Researcher: The target is the flagellar basal-body rod protein FlgF from Gemmatimonadaceae.

Target sequence: MPGPVQNNGLSSAASALQMLERKQQVLANNLANASTRGFKAETTFARMMGNQLAKADTAIDLTPGTLTETHNSLDLALEGDGFFVVDTPAGERFVRNGNFRLDANRHLTDEQGNPVLGENGAISLPQGTIEVDATGLITVNGKPQQRLRVERVASGTDLEHEGGTRFIPDASRQVIPPTERTVKQGFLEESNVNPMSAMTEMLTVLHRYGAAQQTLSTIDAVRGIAVTDLAKPV

Starting binder: SDQEEFKGLSPEEQEKELKELEKKIKEFMEEVKGYSKEQMEETLKALRKAAKERAGNIVVAGFIKFLIAFVEAEKKK

Here is the predicted structure of the unmutated complex.
Amino acid sequence: MPGPVQNNGLSSAASALQMLERKQQVLANNLANASTRGFKAETTFARMMGNQLAKADTAIDLTPGTLTETHNSLDLALEGDGFFVVDTPAGERFVRNGNFRLDANRHLTDEQGNPVLGENGAISLPQGTIEVDATGLITVNGKPQQRLRVERVASGTDLEHEGGTRFIPDASRQVIPPTERTVKQGFLEESNVNPMSAMTEMLTVLHRYGAAQQTLSTIDAVRGIAVTDLAKPV
Amino acid sequence: SDQEEFKGLSPEEQEKELKELEKKIKEFMEEVKGYSKEQMEETLKALRKAAKERAGNIVVAGFIKFLIAFVEAEKKK
């Protein structure tokens, strides 16, 4: 005999749990990257299908992070929209993190060794004093070398990404003209994650789903183990 | 009293529970900022164990993973 017909309440409960799990995962990833330069927070939203929550979806928050001055001539930041472009084994990627370096062959690379792209491809720089102007033109000892490539997309909130630090270009990609961008040498863009906002959202989830007491127990146990294991004689 | 009934919590009692949770978590996060890297590693080990033990409670397990993310971020500083 067929079993009882599943009601819409069970279907709605399963969708709500899936949305919750996705939201917690997003919040954890954002918090893990609160100190990751150029990181863009991801947010969750529900897409409605008729009168029911259908599925969890995400968007990228492209709000600019704070620019922090450094003392490194290869630290670059963008004032305004856009992305630097790096060339990875999986294809070109957009980044907001301009913590660049020179490799052994004097190619400009990101922290993972991926070449940073200019108007003419990968950028190699001779030895000397490196200056980068607002258009992204790199000069070494006053001699022009190559201009950084800076690009935008029509809707960055929908970009697929790798851990919130590298974004996969879509078909809407366009080079930003040199006069419409501002590159700042000696600065890095901070993450746009607000850790307290992420914690507040997570606390609301815990409370709404009746998990506060188990969570308090877990925190107390973890604090006790860490202190006890390091401090107590055996 | 020693007993709290979830169903009977007033809006004020619910807000008190949320504030107590927030306070405890903020205290933990501040303590972690003062930890050595060795202490952070021991804390991560304990959190990962707790996440496995709580895997049947998706909400609690998700929160433990959130704390793991926080401690890992502090260790990188």

Modeller: All structures and effects on binding here are a model's predictions, not measurements.

Researcher: What does changing the binder's phenylalanine 66 to isoleucine do?

Modeller: The predicted effect is positive, making this the baseline. On helix 4, Ile66 keeps target Leu27, Ala28, Leu31, Met199 and Met202, and trades Ala198 for Gln24. This largely nonpolar patch apparently needs no aromatic ring.

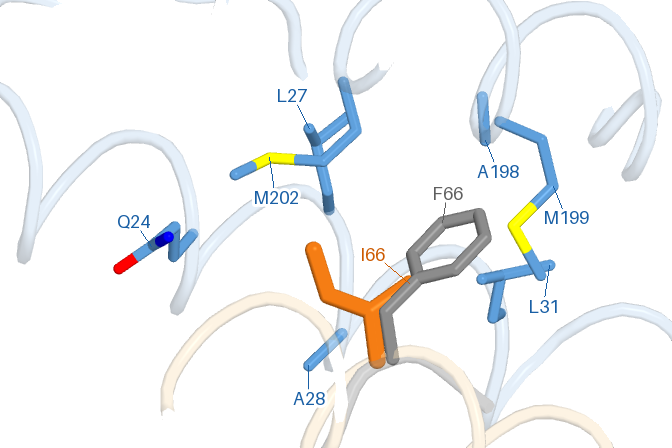
Phenylalanine 66 to isoleucine, old side chain gray and new orange, with target residues including Leu27, Leu31 and Met202 in blue. Here and below, any dashes link polar atoms that lie close in one sampled model; the discussion ignores those that don't recur across predictions.

Researcher: How about glutamate 17 to isoleucine, leucine 18 to methionine, isoleucine 25 to threonine and valine 59 to proline?

Modeller: The calculation favors the set, so all four carry forward. Pro59 exchanges target Leu206 and Ala211 for Leu20, keeps the backbone hydrogen bond to Gln24, and may steady the start of helix 4. Ile17 gives up a hydrogen bond to target Gln213, Thr25 loses target Leu203, and Met18 keeps the same partners. No single change can take the credit.

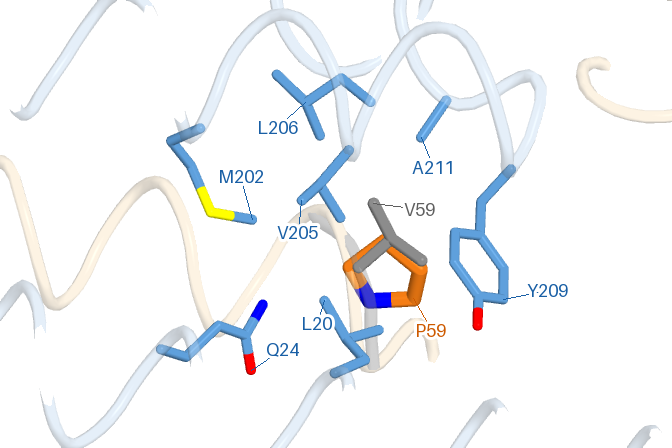
Valine 59 to proline, near target Leu20, Gln24 and Tyr209.

Researcher: And leucine 67 to methionine?

Modeller: The modelled interaction gets stronger, and Met67 joins the baseline. The contacts don't explain why: leucine rested against target Met199, while methionine has no consistent partner.

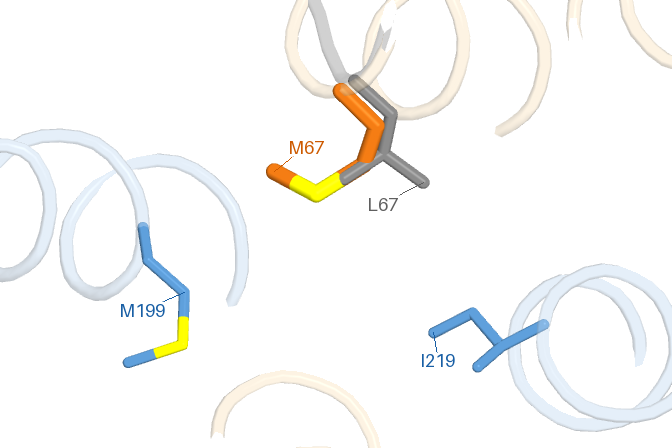
Leucine 67 to methionine, with target Met199 and Ile219.

Researcher: What about leucine 21 to lysine with alanine 46 to leucine?

Modeller: The pair is strongly disfavored, and no reliable binding arrangement is predicted. Leu21, on helix 2, sat among target Leu203, Ala212, Thr215 and Leu216, where burying a charge is probably costly. The larger Leu46 could also crowd target Val222.

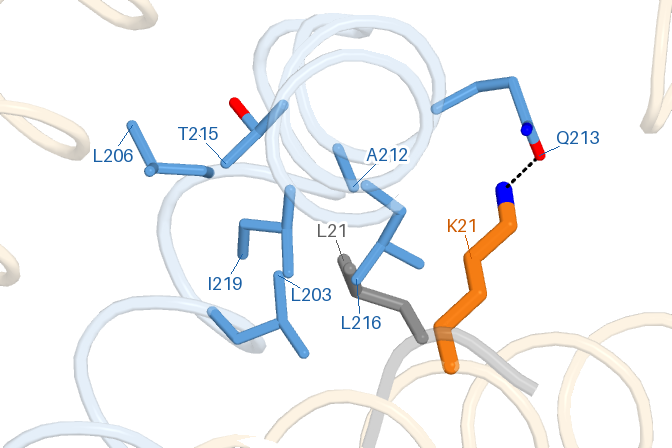
Leucine 21 to lysine, with target Leu203, Ala212 and Leu216.

Researcher: Isoleucine 58 to arginine?

Modeller: That is predicted to destabilize the complex greatly. Arg58 forms a salt bridge with target Glu21, but loses isoleucine's contact with target Leu20 and its backbone hydrogen bond to Gln24. A long, charged side chain seems to fit poorly here, even with an opposite charge available.

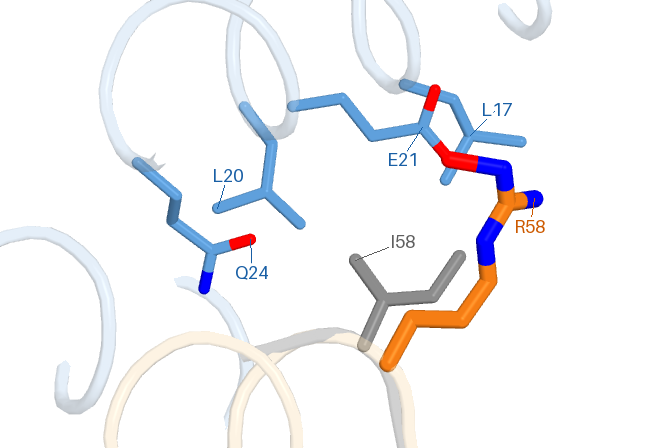
Isoleucine 58 to arginine, near target Leu20, Glu21 and Gln24.

Researcher: What happens with glutamate 20 to threonine and lysine 76 to glutamine?

Modeller: The prediction is essentially unchanged, so the baseline stays. Thr20 meets target Leu216 as glutamate did, and Gln76 loses only a glancing contact with target Ala32.

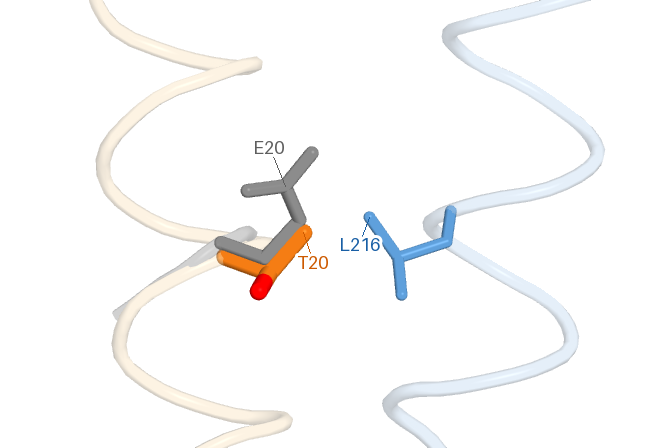
Glutamate 20 to threonine, beside target Leu216.

Researcher: Take phenylalanine 6 to aspartate, glutamine 14 to histidine, leucine 21 to tyrosine and phenylalanine 70 to isoleucine.

Modeller: The predicted effect is strongly negative, leaving the binder's placement uncertain. Phe6 covered target His207, Gly210 and Ala212, Gln14 hydrogen-bonded to that histidine, and Phe70 touched target Pro195. Lost aromatic packing or an oversized Tyr21 could be responsible.

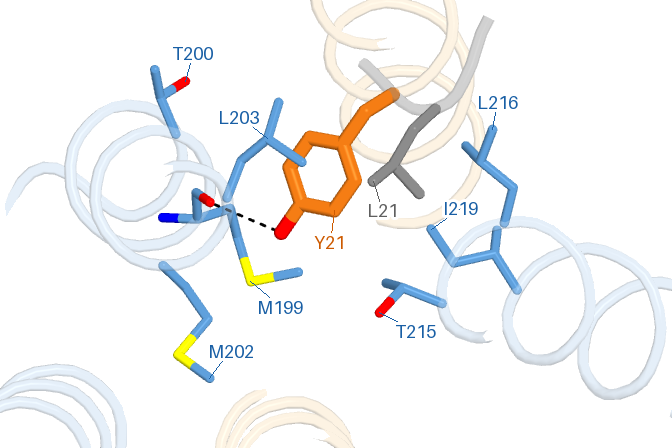
Leucine 21 to tyrosine, with target Leu203, Thr215 and Leu216.

Researcher: And glutamate 31 to lysine, valine 60 to isoleucine, alanine 69 to glutamate and lysine 76 to arginine?

Modeller: The modelled interaction gets much weaker. Reversing the charge at 31 removes a salt bridge to target Arg223, and Glu69 loses target Leu31. Ile60 sits more firmly against target Ala211 and Gln214, and Arg76 hydrogen-bonds to the backbone of target Ala32, apparently without compensating.

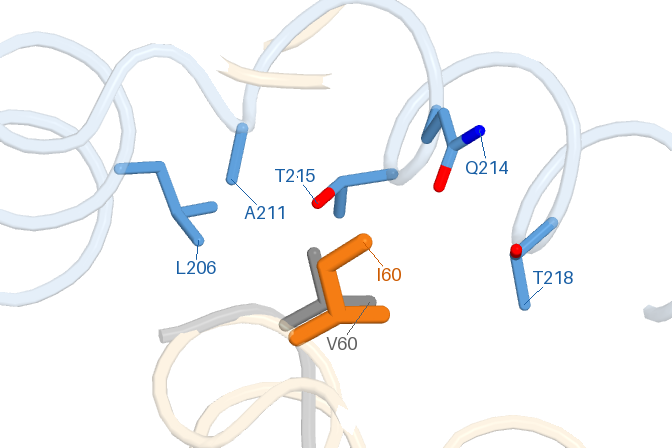
Valine 60 to isoleucine, near target Ala211 and Gln214.

Researcher: How does glutamate 22 to aspartate with valine 60 to alanine fare?

Modeller: The calculation strongly disfavors it, though the local contacts hardly show why. Asp22 still meets target Leu203, and Ala60, like valine, only grazes the target. Binder Phe63 trades target Ile219 for Met199 and Leu203, so the cost may be indirect.

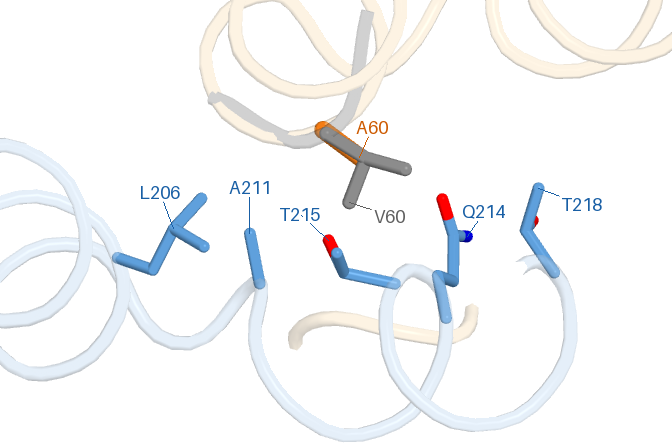
Valine 60 to alanine, near target Leu206, Ala211 and Gln214.

Researcher: Lysine 24 to histidine?

Modeller: The predicted effect is neutral, and the change isn't kept. A hydrogen bond replaces the salt bridge to target Asp220 while contact with Leu216 persists, suggesting the positive charge is dispensable.

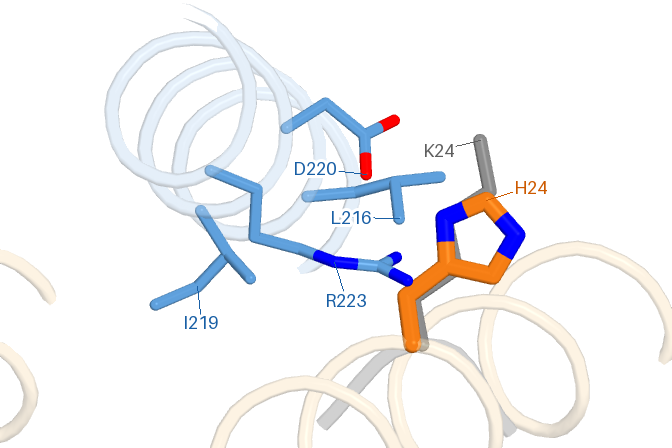
Lysine 24 to histidine, near target Leu216 and Asp220.

Researcher: What about lysine 24 to serine with isoleucine 66 to phenylalanine?

Modeller: This mutant is predicted to stabilize the complex and becomes the baseline. Ser24 leaves target Leu216 and hydrogen-bonds to Asp220, while Phe66 adds target Ala198 and Met199 to isoleucine's current contacts. Since isoleucine was favored earlier on its own, the gain may come from serine or from the ring's altered surroundings.

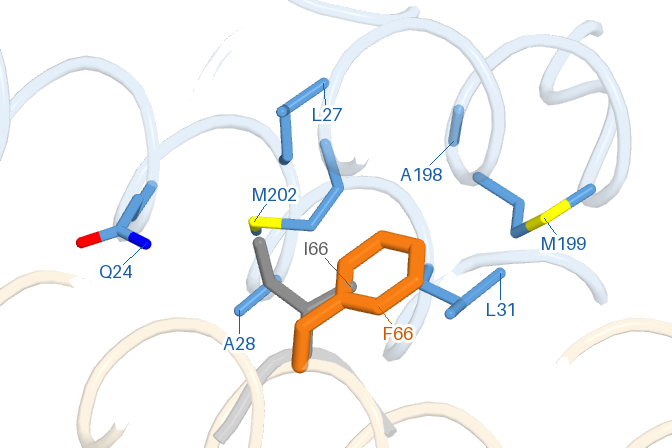
Isoleucine 66 to phenylalanine, near target Leu31, Ala198 and Met199.

Researcher: Leucine 21 to tyrosine with methionine 29 to glutamine?

Modeller: The predicted effect is large and negative, with no dependable bound structure. Tyrosine may overfill leucine's site, while glutamine puts a polar group where Met29 lay against target Pro195, Met196 and Met199.

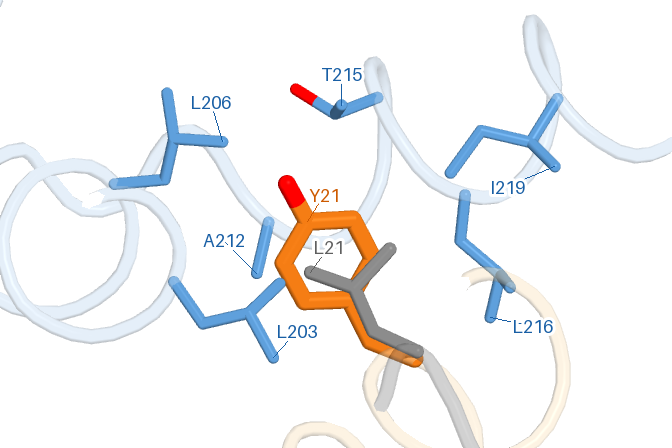
Leucine 21 to tyrosine, with target Leu203, Ala212 and Leu216.

Researcher: And lysine 26 to arginine?

Modeller: The modelled interaction is about as strong as before, so Lys26 stays. Arginine retains the charge and the contact with target Met199, and reaches Met196 without evident benefit.

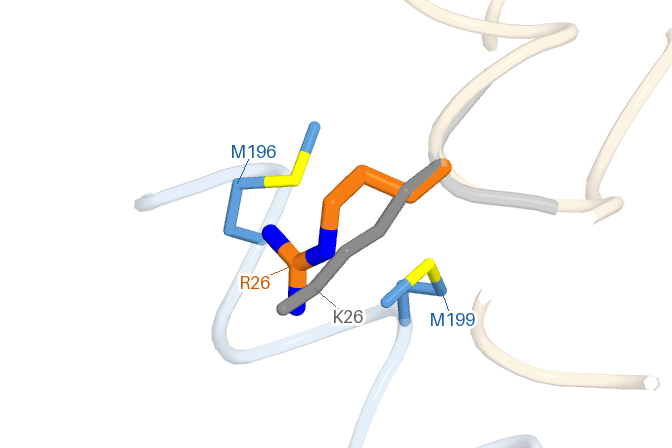
Lysine 26 to arginine, beside target Met196 and Met199.

Researcher: Consider lysine 7 to glycine, glutamate 22 to phenylalanine, isoleucine 58 to tyrosine and valine 60 to tryptophan.

Modeller: That mutant is heavily disfavored by the calculation, which cannot place it reliably. Lys7 only brushed the target, whereas the other three touched target Leu203, Glu21 and Gln214, respectively. Three large rings may be too much for those sites, and glycine could loosen helix 1.

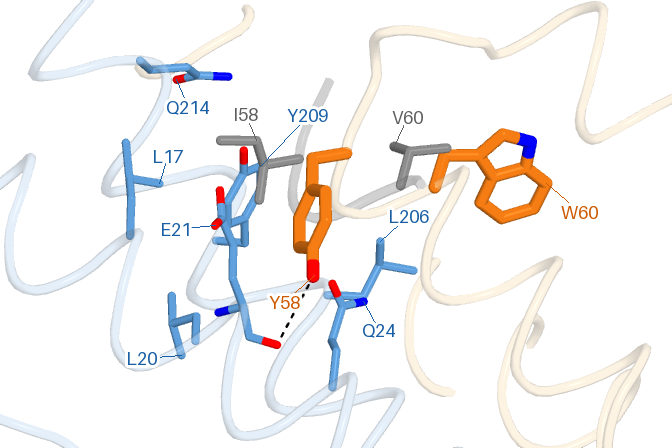
Isoleucine 58 to tyrosine and valine 60 to tryptophan, with target Glu21, Tyr209 and Gln214.

Researcher: What of serine 24 to glutamate and glycine 62 to tyrosine?

Modeller: They are predicted to destabilize the complex substantially. Glu24 gains target Leu216 and a salt bridge to Arg223, but replaces the hydrogen bond to target Asp220 with a nearby like charge. Tyr62 presses against target Glu21, Gln24 and Gln25, where glycine made little contact. Repulsion, bulk or both may account for it.

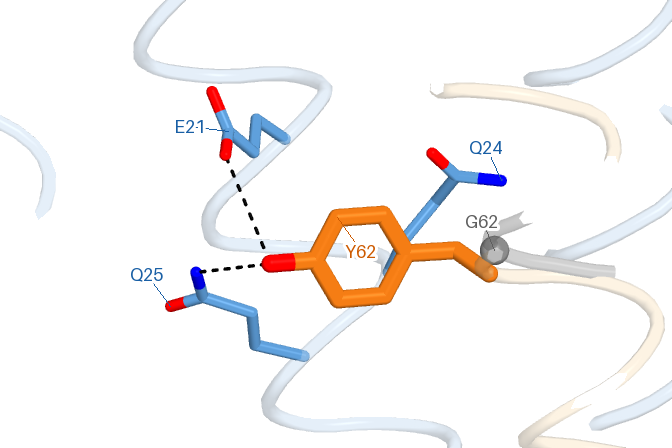
Glycine 62 to tyrosine, near target Glu21, Gln24 and Gln25.

Researcher: And leucine 21 to phenylalanine, lysine 26 to alanine, glutamate 27 to asparagine and isoleucine 64 to leucine?

Modeller: The modelled interaction gets far weaker, and the new contacts can't be trusted. Lys26 touched target Met199, Glu27 paired with target Arg223, and Ile64 met target Thr218. Disturbing these could matter, as could forcing a rigid ring into Leu21's site.

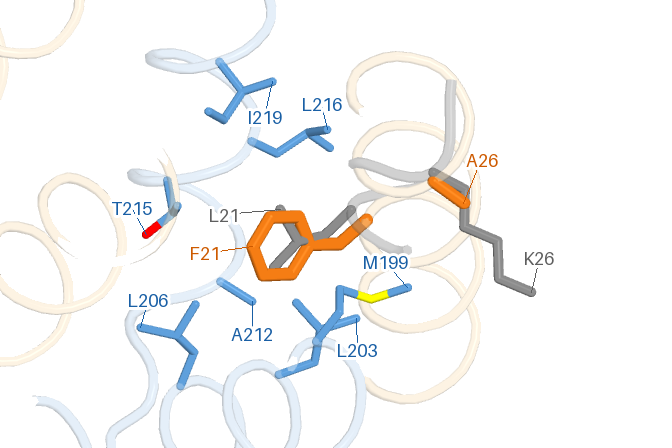
Leucine 21 to phenylalanine and lysine 26 to alanine, with target Met199, Leu203 and Leu216.

Researcher: Which design comes out best overall?

Modeller: The baseline with Ile17, Met18, Ser24, Thr25, Pro59 and Met67, and with position 66 back at phenylalanine. It is strongly favored over the start, and its interface is predicted with confidence.

Final binder: SDQEEFKGLSPEEQEKIMKELEKSTKEFMEEVKGYSKEQMEETLKALRKAAKERAGNIPVAGFIKFMIAFVEAEKKK

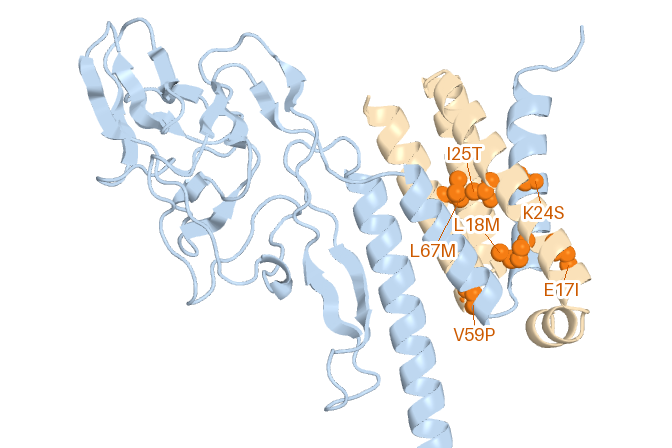
The final complex, target pale blue and binder pale orange, with side chains that differ from the start as orange spheres.

Researcher: So what does this target want from a binder?

Modeller: The predictions favor a nonpolar face on helices 2 and 4. Binder Leu21 sits by target Leu203 and Leu216, Phe28 by target Ile219 and Val222, Met29 by target Met196 and Met199, and Phe63 by target Met202 and Leu206. Position 66 accepts phenylalanine or isoleucine against target Leu27 and Leu31. Helix 4 does best starting with modest nonpolar side chains: Ile58, Pro59 and Val60.

Around that face, the favored design offers a hydrogen-bond donor at 24 to target Asp220, and acidic residues at 27 and 31 to target Arg223.

The predictions argue against arginine at 58. They also disfavor charge or rings at 21, an acid at 24, lysine at 31, resizing Val60 and bulk at 62, though these warnings are less certain because each comes from mutants with several changes.